Improving a minibinder against Golgi-associated plant pathogenesis-related protein 1

Target sequence: MGKSVSKQFAEEVLKAHNDYRKKHGVPSLKLCKKLNQEAQQYSEALASTRILKHSSESSSGKCGENLAWASYDQTGKEVADRWYSEIKNYNFQNPGFSSGTGHFTAMVWKSTKKMGVGKATASDGSTFVVARYDPAGNVINPGHFEQNVLSLKK

Starting binder: QNPDDYYVIELPLNSKGVILANELQVEDEPDEPEEYLVKLSEEGGDYRLTLRFRRGSASEILERALERVRAEGVSEELEEALERMLRSQ

Modelled complex:
């Protein structure tokens, strides 16, 4: 094996993020080994409890975080596509946070530089995917969405 | 948006007044007591507001959250954020 399955999965998710980010004219993300390790550890915690919830690190605002669950094994592209599909709910004429948009806006947040990805399979075959972002996006104080969630390039 | 989609939104507020939004969308409604639909917690001077709702009831839950935050006097930043979210509904 050249790379671990978790490293290969992280690279698939990264590529999908960066393909979408290019469409929005924002810089590419880079994988961060520490964020990958932390995201993998948290995905294993989620798989052990089978309770989908944000980590304490994310819930205290220390990093950005997207989570995904499915009853089957998920590809990196399909997870990213599902998160990105929330673009259909986003109002570029009135930038800001609203329910059903937060996964999309985290993915394309301009000032985010690094990400990490983990995936774990629970005993029932379901899978939990964790993406973490640094700096965290989805800062809802005035001005941040306008500067960081850009509309699609022409 | 499907009005039956179920969301959990967390709004951590740090001591500098910065608020991040974390979101979950789940297929199944959690078995949560009514009082947990709007939960305000505090640790070490930092606050976190947690909201649980179906998409079709987002305005109702946001209004309840705004009332709770105003009553507690926690943060002008959080009040403003909730008001903005309500206006975008």
């Amino acid at each position: 094996m050249g790379k671990s399955v978790s490293k290969q999965f992280a690279e698939e998710v990264l590529k999908a993020h960066n393909d979408y980010r290019k469409k929005h004219g924002v810089p590419s993300l880079k994988l961060c080994k520490k964020l990958n390790q932390e995201a993998q550890q948290y995905s294993e915690a989620l798989a052990s409890t089978r309770i989908l919830k944000h980590s304490s690190e994310s819930s205290s605002g220390k990093c950005g975080e997207n989570l995904a669950w499915a009853s089957y094994d998920q590809t990196g592209k399909e997870v990213a596509d599902r998160w990105y599909s929330e673009i259909k709910n986003y109002n570029f004429q009135n930038p800001g946070f609203s329910s059903g948009t937060g996964h999309f806006t985290a993915m394309v947040w301009k000032s985010t530089k690094k990400m990490g990805v983990g995936k774990a399979t629970a005993s029932d075959g379901s899978t939990f995917v964790v993406a973490r972002y640094d700096p965290a996006g989805n800062v809802i104080n005035p001005g941040h969405f306008e500067q960081n969630v850009l509309s699609l390039k022409k | 948006q499907n009005p039956d989609d179920y969301y959990v939104i967390e709004l951590p507020l740090n001591s500098k007044g910065v608020i991040l939004a974390n979101e979950l969308q789940v297929e199944d409604e959690p078995d949560e007591p009514e009082e947990y639909l709007v939960k305000l917690s505090e640790e070490g001077g930092d606050y976190r507001l947690t909201l649980r709702f179906r998409r079709g009831s987002a305005s109702e839950i946001l209004e309840r959250a705004l009332e709770r935050v105003r009553a507690e006097g926690v943060s002008e930043e959080l009040e403003e954020a909730l008001e903005r979210m309500l206006r975008s509904q």

All structures and changes in binding described here are computed predictions, and none is confirmed by measurement.

Problem 1. The template, meaning the best design so far, is the starting binder. Its L20 rests on target G61 and A136, its Q25 grazes target L52, E86 and H103, and its F53 meets target S99. State whether L20→Y/Q25→P/F53→H is predicted to be favourable or unfavourable for binding.

Solution. Strongly unfavourable, by prediction. No reliable complex emerges, and the three replacements cannot be judged separately.

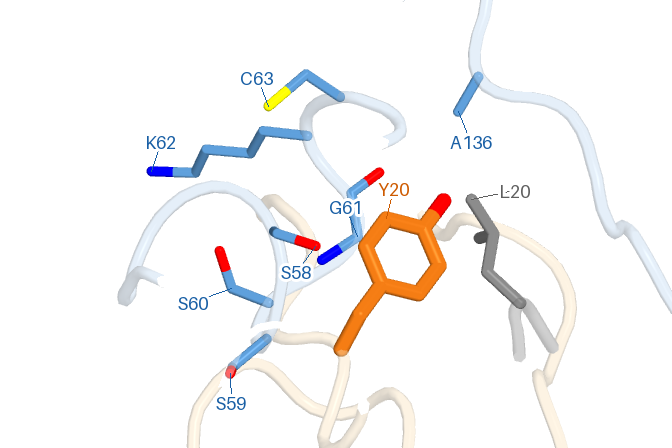
L20→Y overlaid on the template pose near target G61 and A136, with the old side chain gray, the new one orange and target residues blue. Throughout, dashed lines are the polar contacts of just the one model drawn; a bond that most other predictions lack is treated as absent in the text.

Problem 2. Binder P12 lies against target S59, S60 and G61, while binder Y36, in a loop, makes no lasting contact. Would P12→T/Y36→I be expected to mature affinity?

Solution. No, predicted affinity erodes sharply. The binder's placement becomes uncertain, possibly because its first strand loses proline's rigid ring.

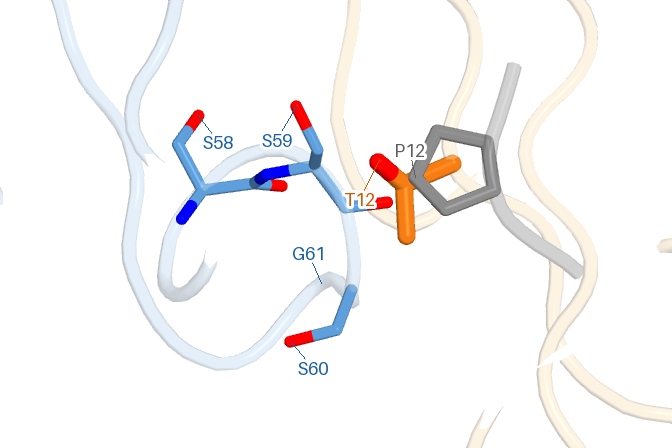
P12→T overlaid on the template pose beside target S59, S60 and G61.

Problem 3. Binder Y7, in the first strand, touches target G100, and binder L20, in the second, touches target G61 and A136. Which is predicted to bind more tightly, Y7→R/L20→Y or the template?

Solution. The template, by far. The binder docks differently: its R7 has no stable partner, and its Y20 covers target S60, G61, A136 and V139. Either replacement could drive the shift.

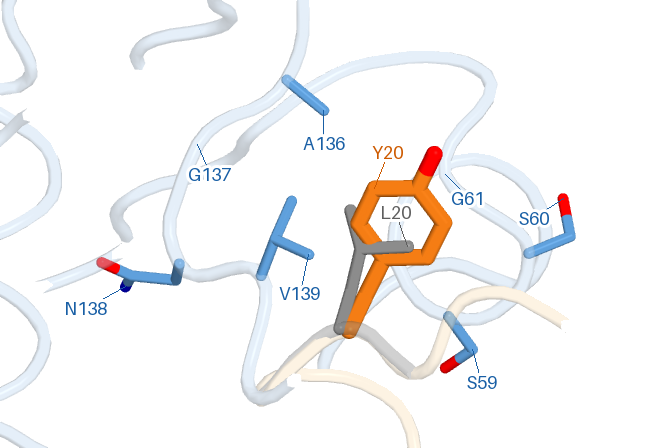
L20→Y among target S60, G61, A136 and V139.

Problem 4. Binder Q1 touches target N89. Binder I19 and A21 pair their backbones with target I140 and N138 and pack against target I140 and F97, respectively. What is the expected effect of Q1→F/I19→S/A21→G?

Solution. It is expected to diminish binding greatly. Docking is unresolved, perhaps because serine and glycine remove nonpolar surface and loosen the pairing strand.

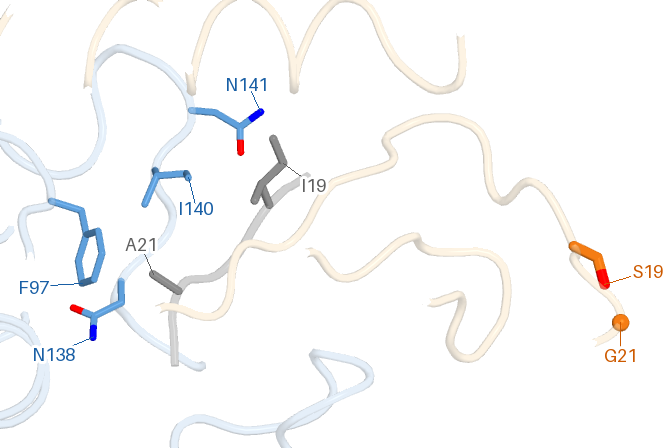
A21→G/I19→S overlaid on the template pose near target F97, N138 and I140.

Problem 5. Binder E10 hydrogen-bonds to target S59, binder R48 leans on that serine, and binder I19 lies on target I140. Does E10→K/I19→V/R48→Y outperform the template in predicted binding?

Solution. No, it underperforms badly, with no dependable placement. Reversing the charge at binder position 10 may cost the hydrogen bond, though that replacement is not isolated.

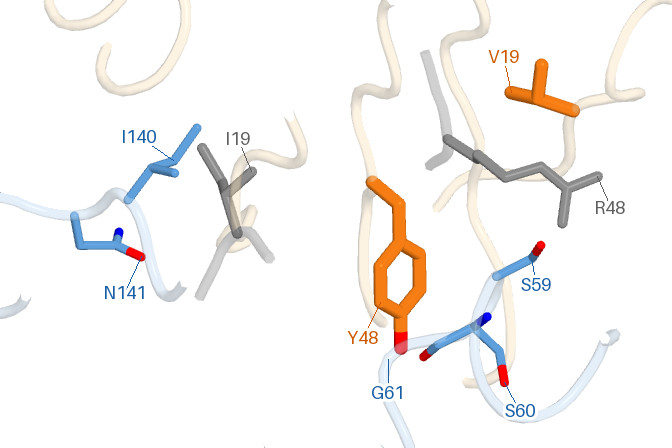
I19→V/R48→Y overlaid on the template pose near target S59 and I140.

Problem 6. Binder E23 hydrogen-bonds to the backbone of target G100, T101 and G102, close to the like charge of target E86. Binder Q1 and R48 touch target N89 and S59, respectively. Is Q1→L/E23→Q/R48→S predicted to be favourable or unfavourable?

Solution. Very unfavourable, and the modelled complex is unreliable. Backbone amides suit a carboxylate, so neutralizing it may cost more than any relief from repulsion returns.

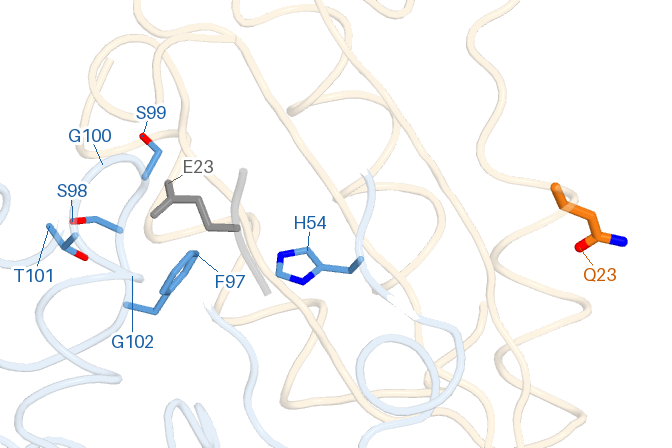
E23→Q overlaid on the template pose beside target G100, T101 and G102.

Problem 7. Binder I19 contacts target I140, binder L20 contacts target G61 and A136, and binder R84, in the second helix, contacts target P142. Would I19→F/L20→H/R84→I be expected to mature affinity?

Solution. No, predicted affinity falls. Binder F19 keeps the backbone pairing, binder H20 hydrogen-bonds to the backbone of target G137, and binder I84 still meets target P142. The binder's tail gains contacts, while its R48 leaves target S59. These contacts do not clearly explain the decline.

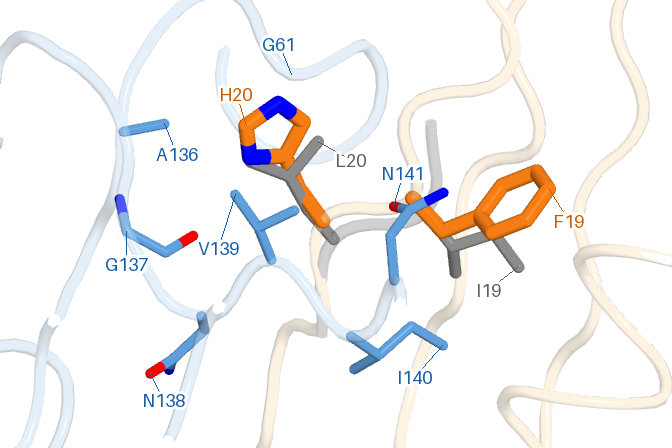
L20→H/I19→F with target G61, G137, I140 and N141.

Problem 8. Neither binder P3, in a loop, nor binder K39, in the third strand, touches the target consistently. Which is modelled to bind more tightly, P3→D/K39→R or the template?

Solution. The template, by a wide margin. The design has no convincing docking, which the contacts leave unexplained.

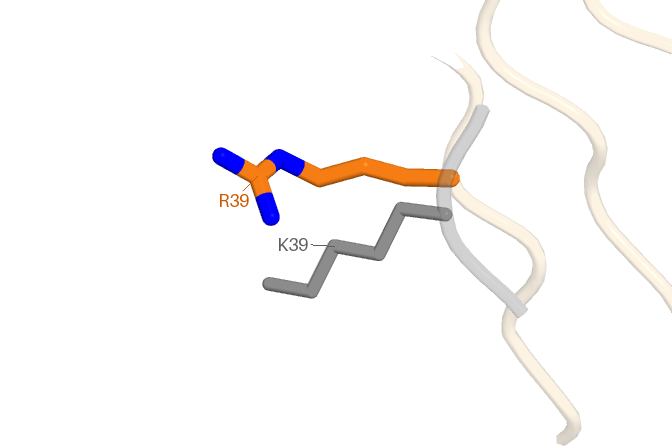
K39→R overlaid on the template pose, with no target residue near enough to draw.

Problem 9. Binder L24 sits against target L52, K53 and H54, while binder I19 and R84 meet target I140 and P142, respectively. What is the expected effect of I19→W/L24→I/R84→I?

Solution. Much weaker binding is expected. Binder W19 retains the pairing and binder I24 trades target K53 for target L67, but several contacts with target S58 to S60 disappear. The bulky ring or altered branching may nudge the binder away from those serines.

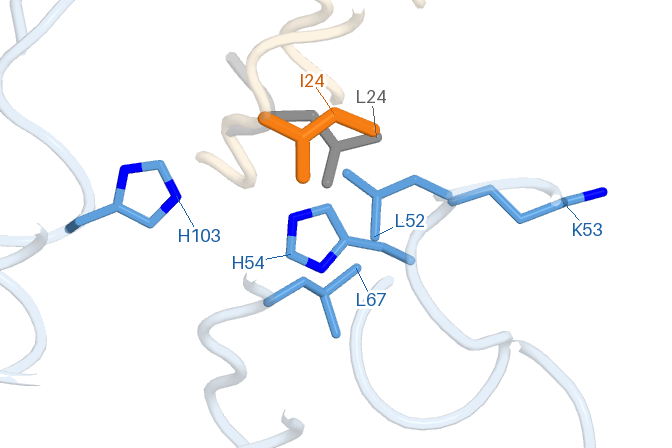
L24→I among target L52, K53, H54 and L67.

Problem 10. Binder R55, in a loop, only brushes target S99, as binder E77, in the second helix, does target N141. Does R55→V/E77→R outperform the template in predicted binding?

Solution. No, it falls far short and cannot be placed reliably. Such marginal contacts do not account for this.

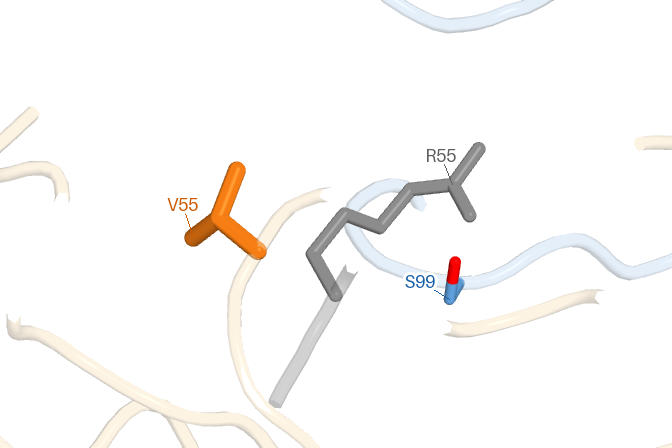
R55→V near target S99.

Problem 11. Binder E10 hydrogen-bonds to target S59, and binder E80 skims target P142. State whether E10→H/E80→F is predicted to be favourable or unfavourable.

Solution. Strongly unfavourable, with docking uncertain. Both designs that replace binder E10 fare poorly, suggesting that its carboxylate matters, although both carry other replacements.

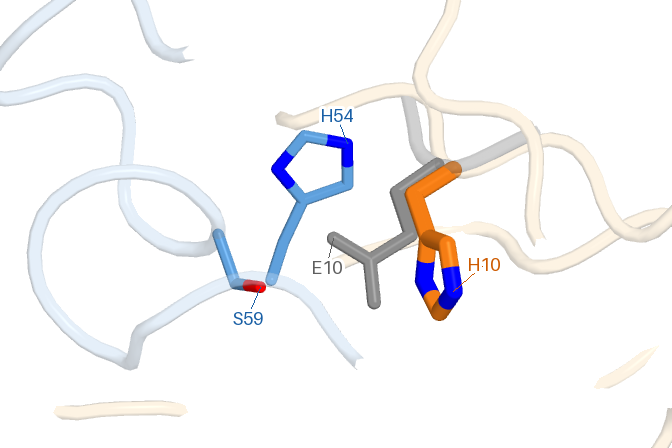
E10→H overlaid on the template pose near target H54 and S59.

Problem 12. Binder Y7 rests on target G100, and binder E80 just reaches target P142. Would Y7→F/E80→K be expected to mature affinity?

Solution. No, predicted affinity drops steeply and no clear complex forms. A hydroxyl is removed and a helix charge reversed, but the contacts offer no evident cause.

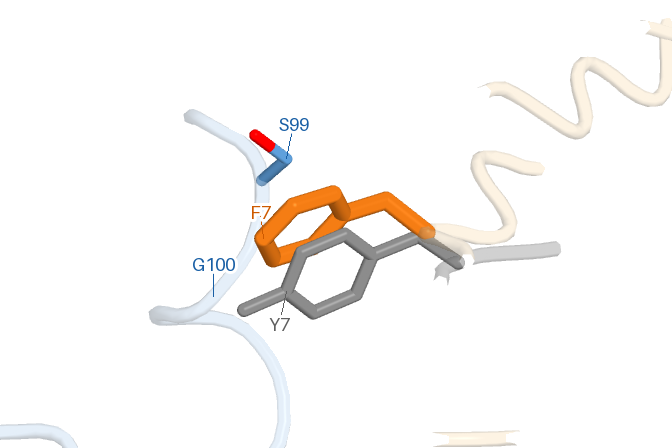
Y7→F overlaid on the template pose beside target S99 and G100.

Problem 13. Binder I19 packs against target I140, and binder L24 against target L52, K53 and H54. Which is predicted to bind more tightly, I19→T/L24→K or the template?

Solution. The template, by far, and the design's placement is doubtful. Both replacements make nonpolar contacts more polar, and the new lysine may repel target K53.

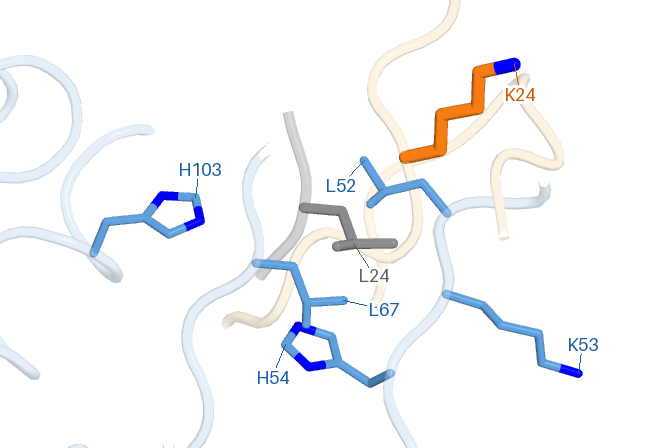
L24→K overlaid on the template pose near target L52, K53 and H54.

Problem 14. Binder Q1, Y7 and A21 touch target N89, G100 and F97, respectively. What is the expected effect of Q1→Y/Y7→L/A21→L?

Solution. It is expected to diminish binding severely, leaving no trustworthy complex. Leucine may be too large where the binder's backbone pairs with target N138.

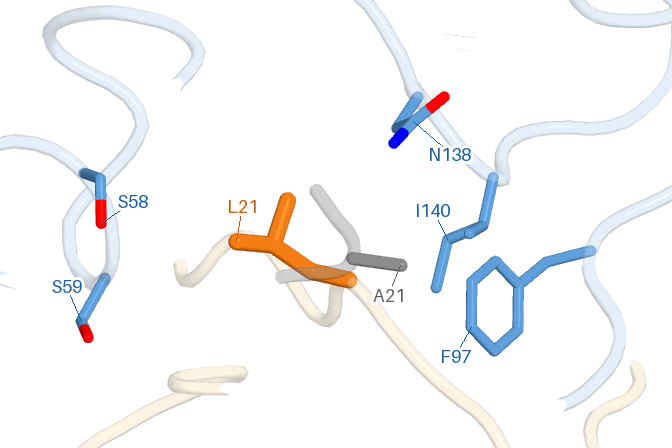
A21→L near target F97, N138 and I140.

Problem 15. Binder P12 lies along target S59 to G61, and binder V18, in the second strand, grazes target V139 and N141. Does P12→T/V18→T outperform the template in predicted binding?

Solution. No, it greatly underperforms, with docking unresolved. Design 2 also contains P12→T, so suspicion falls on losing the proline.

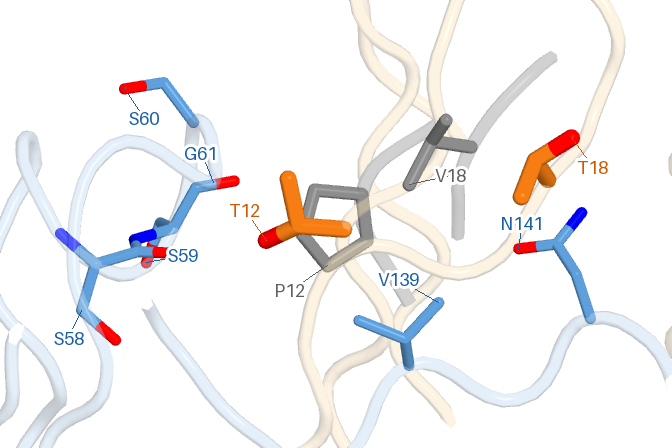
P12→T/V18→T overlaid on the template pose near target S59, G61, V139 and N141.

Problem 16. Binder V18 lightly touches target V139 and N141. Binder Q25, in the loop after the second strand, brushes target L52, E86 and H103. Alongside these is a question about their neighbours: binder I19 meets target I140, binder L20 meets target G61 and A136, and binder R55 skims target S99. Is I19→N/L20→F/R55→A predicted to be favourable or unfavourable?

Solution. Very unfavourable, with no reliable placement. Asparagine is polar and a poor strand former, so it probably suits the pairing with target I140 badly.

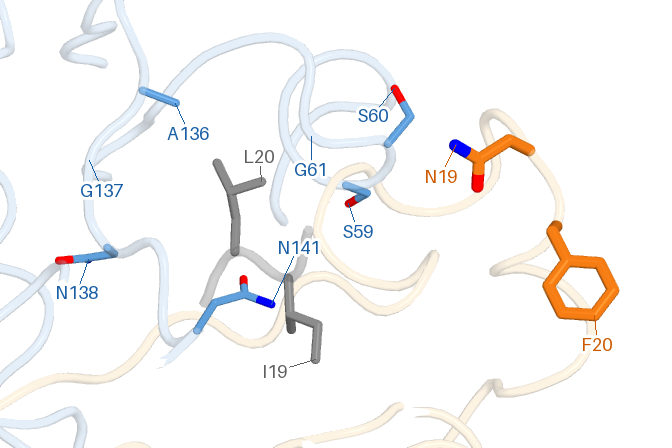
L20→F/I19→N overlaid on the template pose near target G61, A136 and N141.

Problem 17. Binder V18 makes only glancing contact with target V139 and N141, as binder Q25 does with target L52, E86 and H103. Would V18→T/Q25→P be expected to mature affinity?

Solution. Yes, predicted affinity improves, and this design becomes the template. Binder T18 settles on target V139 and binder P25 on target L52 and L67. Binder Q1 gains a hydrogen bond to target N89, while some packing on target S58 and S60 is lost. Proline's nonpolar ring plausibly suits the two leucines. Each replacement also appears in a poor design (1 and 15), so accompanying replacements matter.

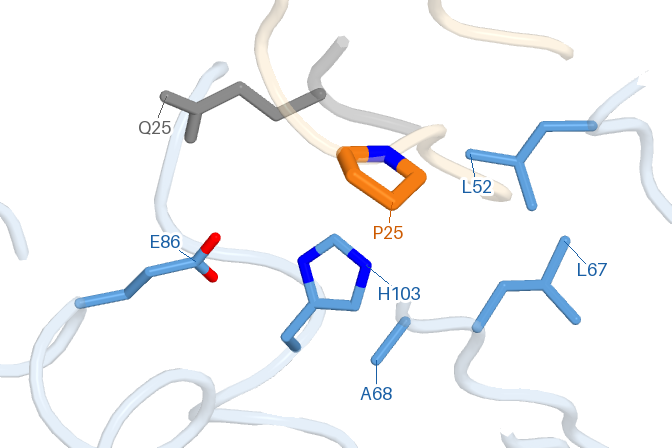
Q25→P with target L52, L67, E86 and H103.

Problem 18. In the new template, binder Y7 touches target S99 and G100, binder L20 touches target G61, A136 and V139, and binder E43 has no lasting contact. Which is predicted to bind more tightly, Y7→R/L20→Y/E43→R or the template?

Solution. The new design, which becomes the template. Binder Y20 keeps leucine's partners, binder R7 only grazes target S99 and G100, and binder R43 stays unengaged. Binder R84 gains a hydrogen bond to the backbone of target I140. Y7→R/L20→Y fares badly in design 3, so binder T18 and P25 may steady the strand enough to accept tyrosine, or E43→R may help indirectly.

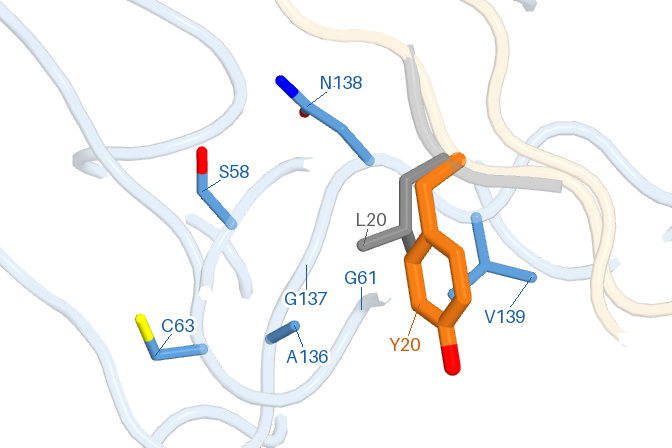
L20→Y against target G61, A136 and V139.

The best design carries Y7→R/V18→T/L20→Y/Q25→P/E43→R and is predicted to bind far better than the starting binder, with a confidently modelled interface.

Final binder: QNPDDYRVIELPLNSKGTIYANELPVEDEPDEPEEYLVKLSERGGDYRLTLRFRRGSASEILERALERVRAEGVSEELEEALERMLRSQ

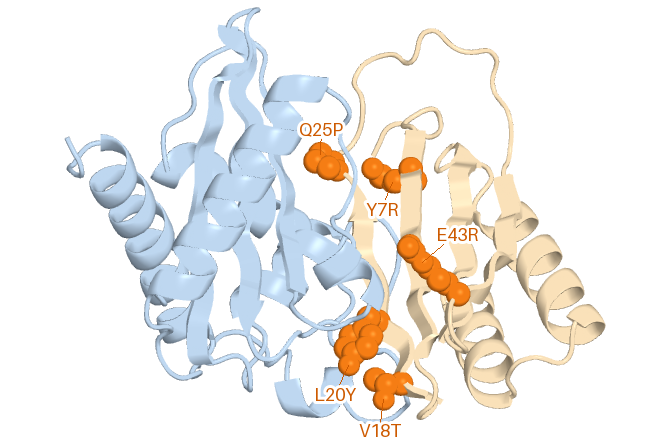
The final complex, with the target pale blue, the binder pale orange and the replaced side chains as orange spheres.

The predictions favour a binder whose second strand, positions 17 to 24, carries the interface and pairs its backbone with target N138 and I140. Along the binder, they favour isoleucine at 19 against target I140, small alanine at 21 against target F97, glutamate at 23 for the backbone of target G100 to G102, and leucine at 24 against target L52 to H54. Threonine at 18 with proline at 25 adds packing on target V139, L52 and L67, and in that setting tyrosine fits at 20.

They also favour keeping binder E10 and P12 beside target S59. Designs fare poorly with polar, aromatic or shorter residues at binder position 19, glycine or leucine at 21, glutamine at 23, or lysine or isoleucine at 24, and even replacements outside the interface can be costly. Because every design combines replacements, each single-position preference remains an inference.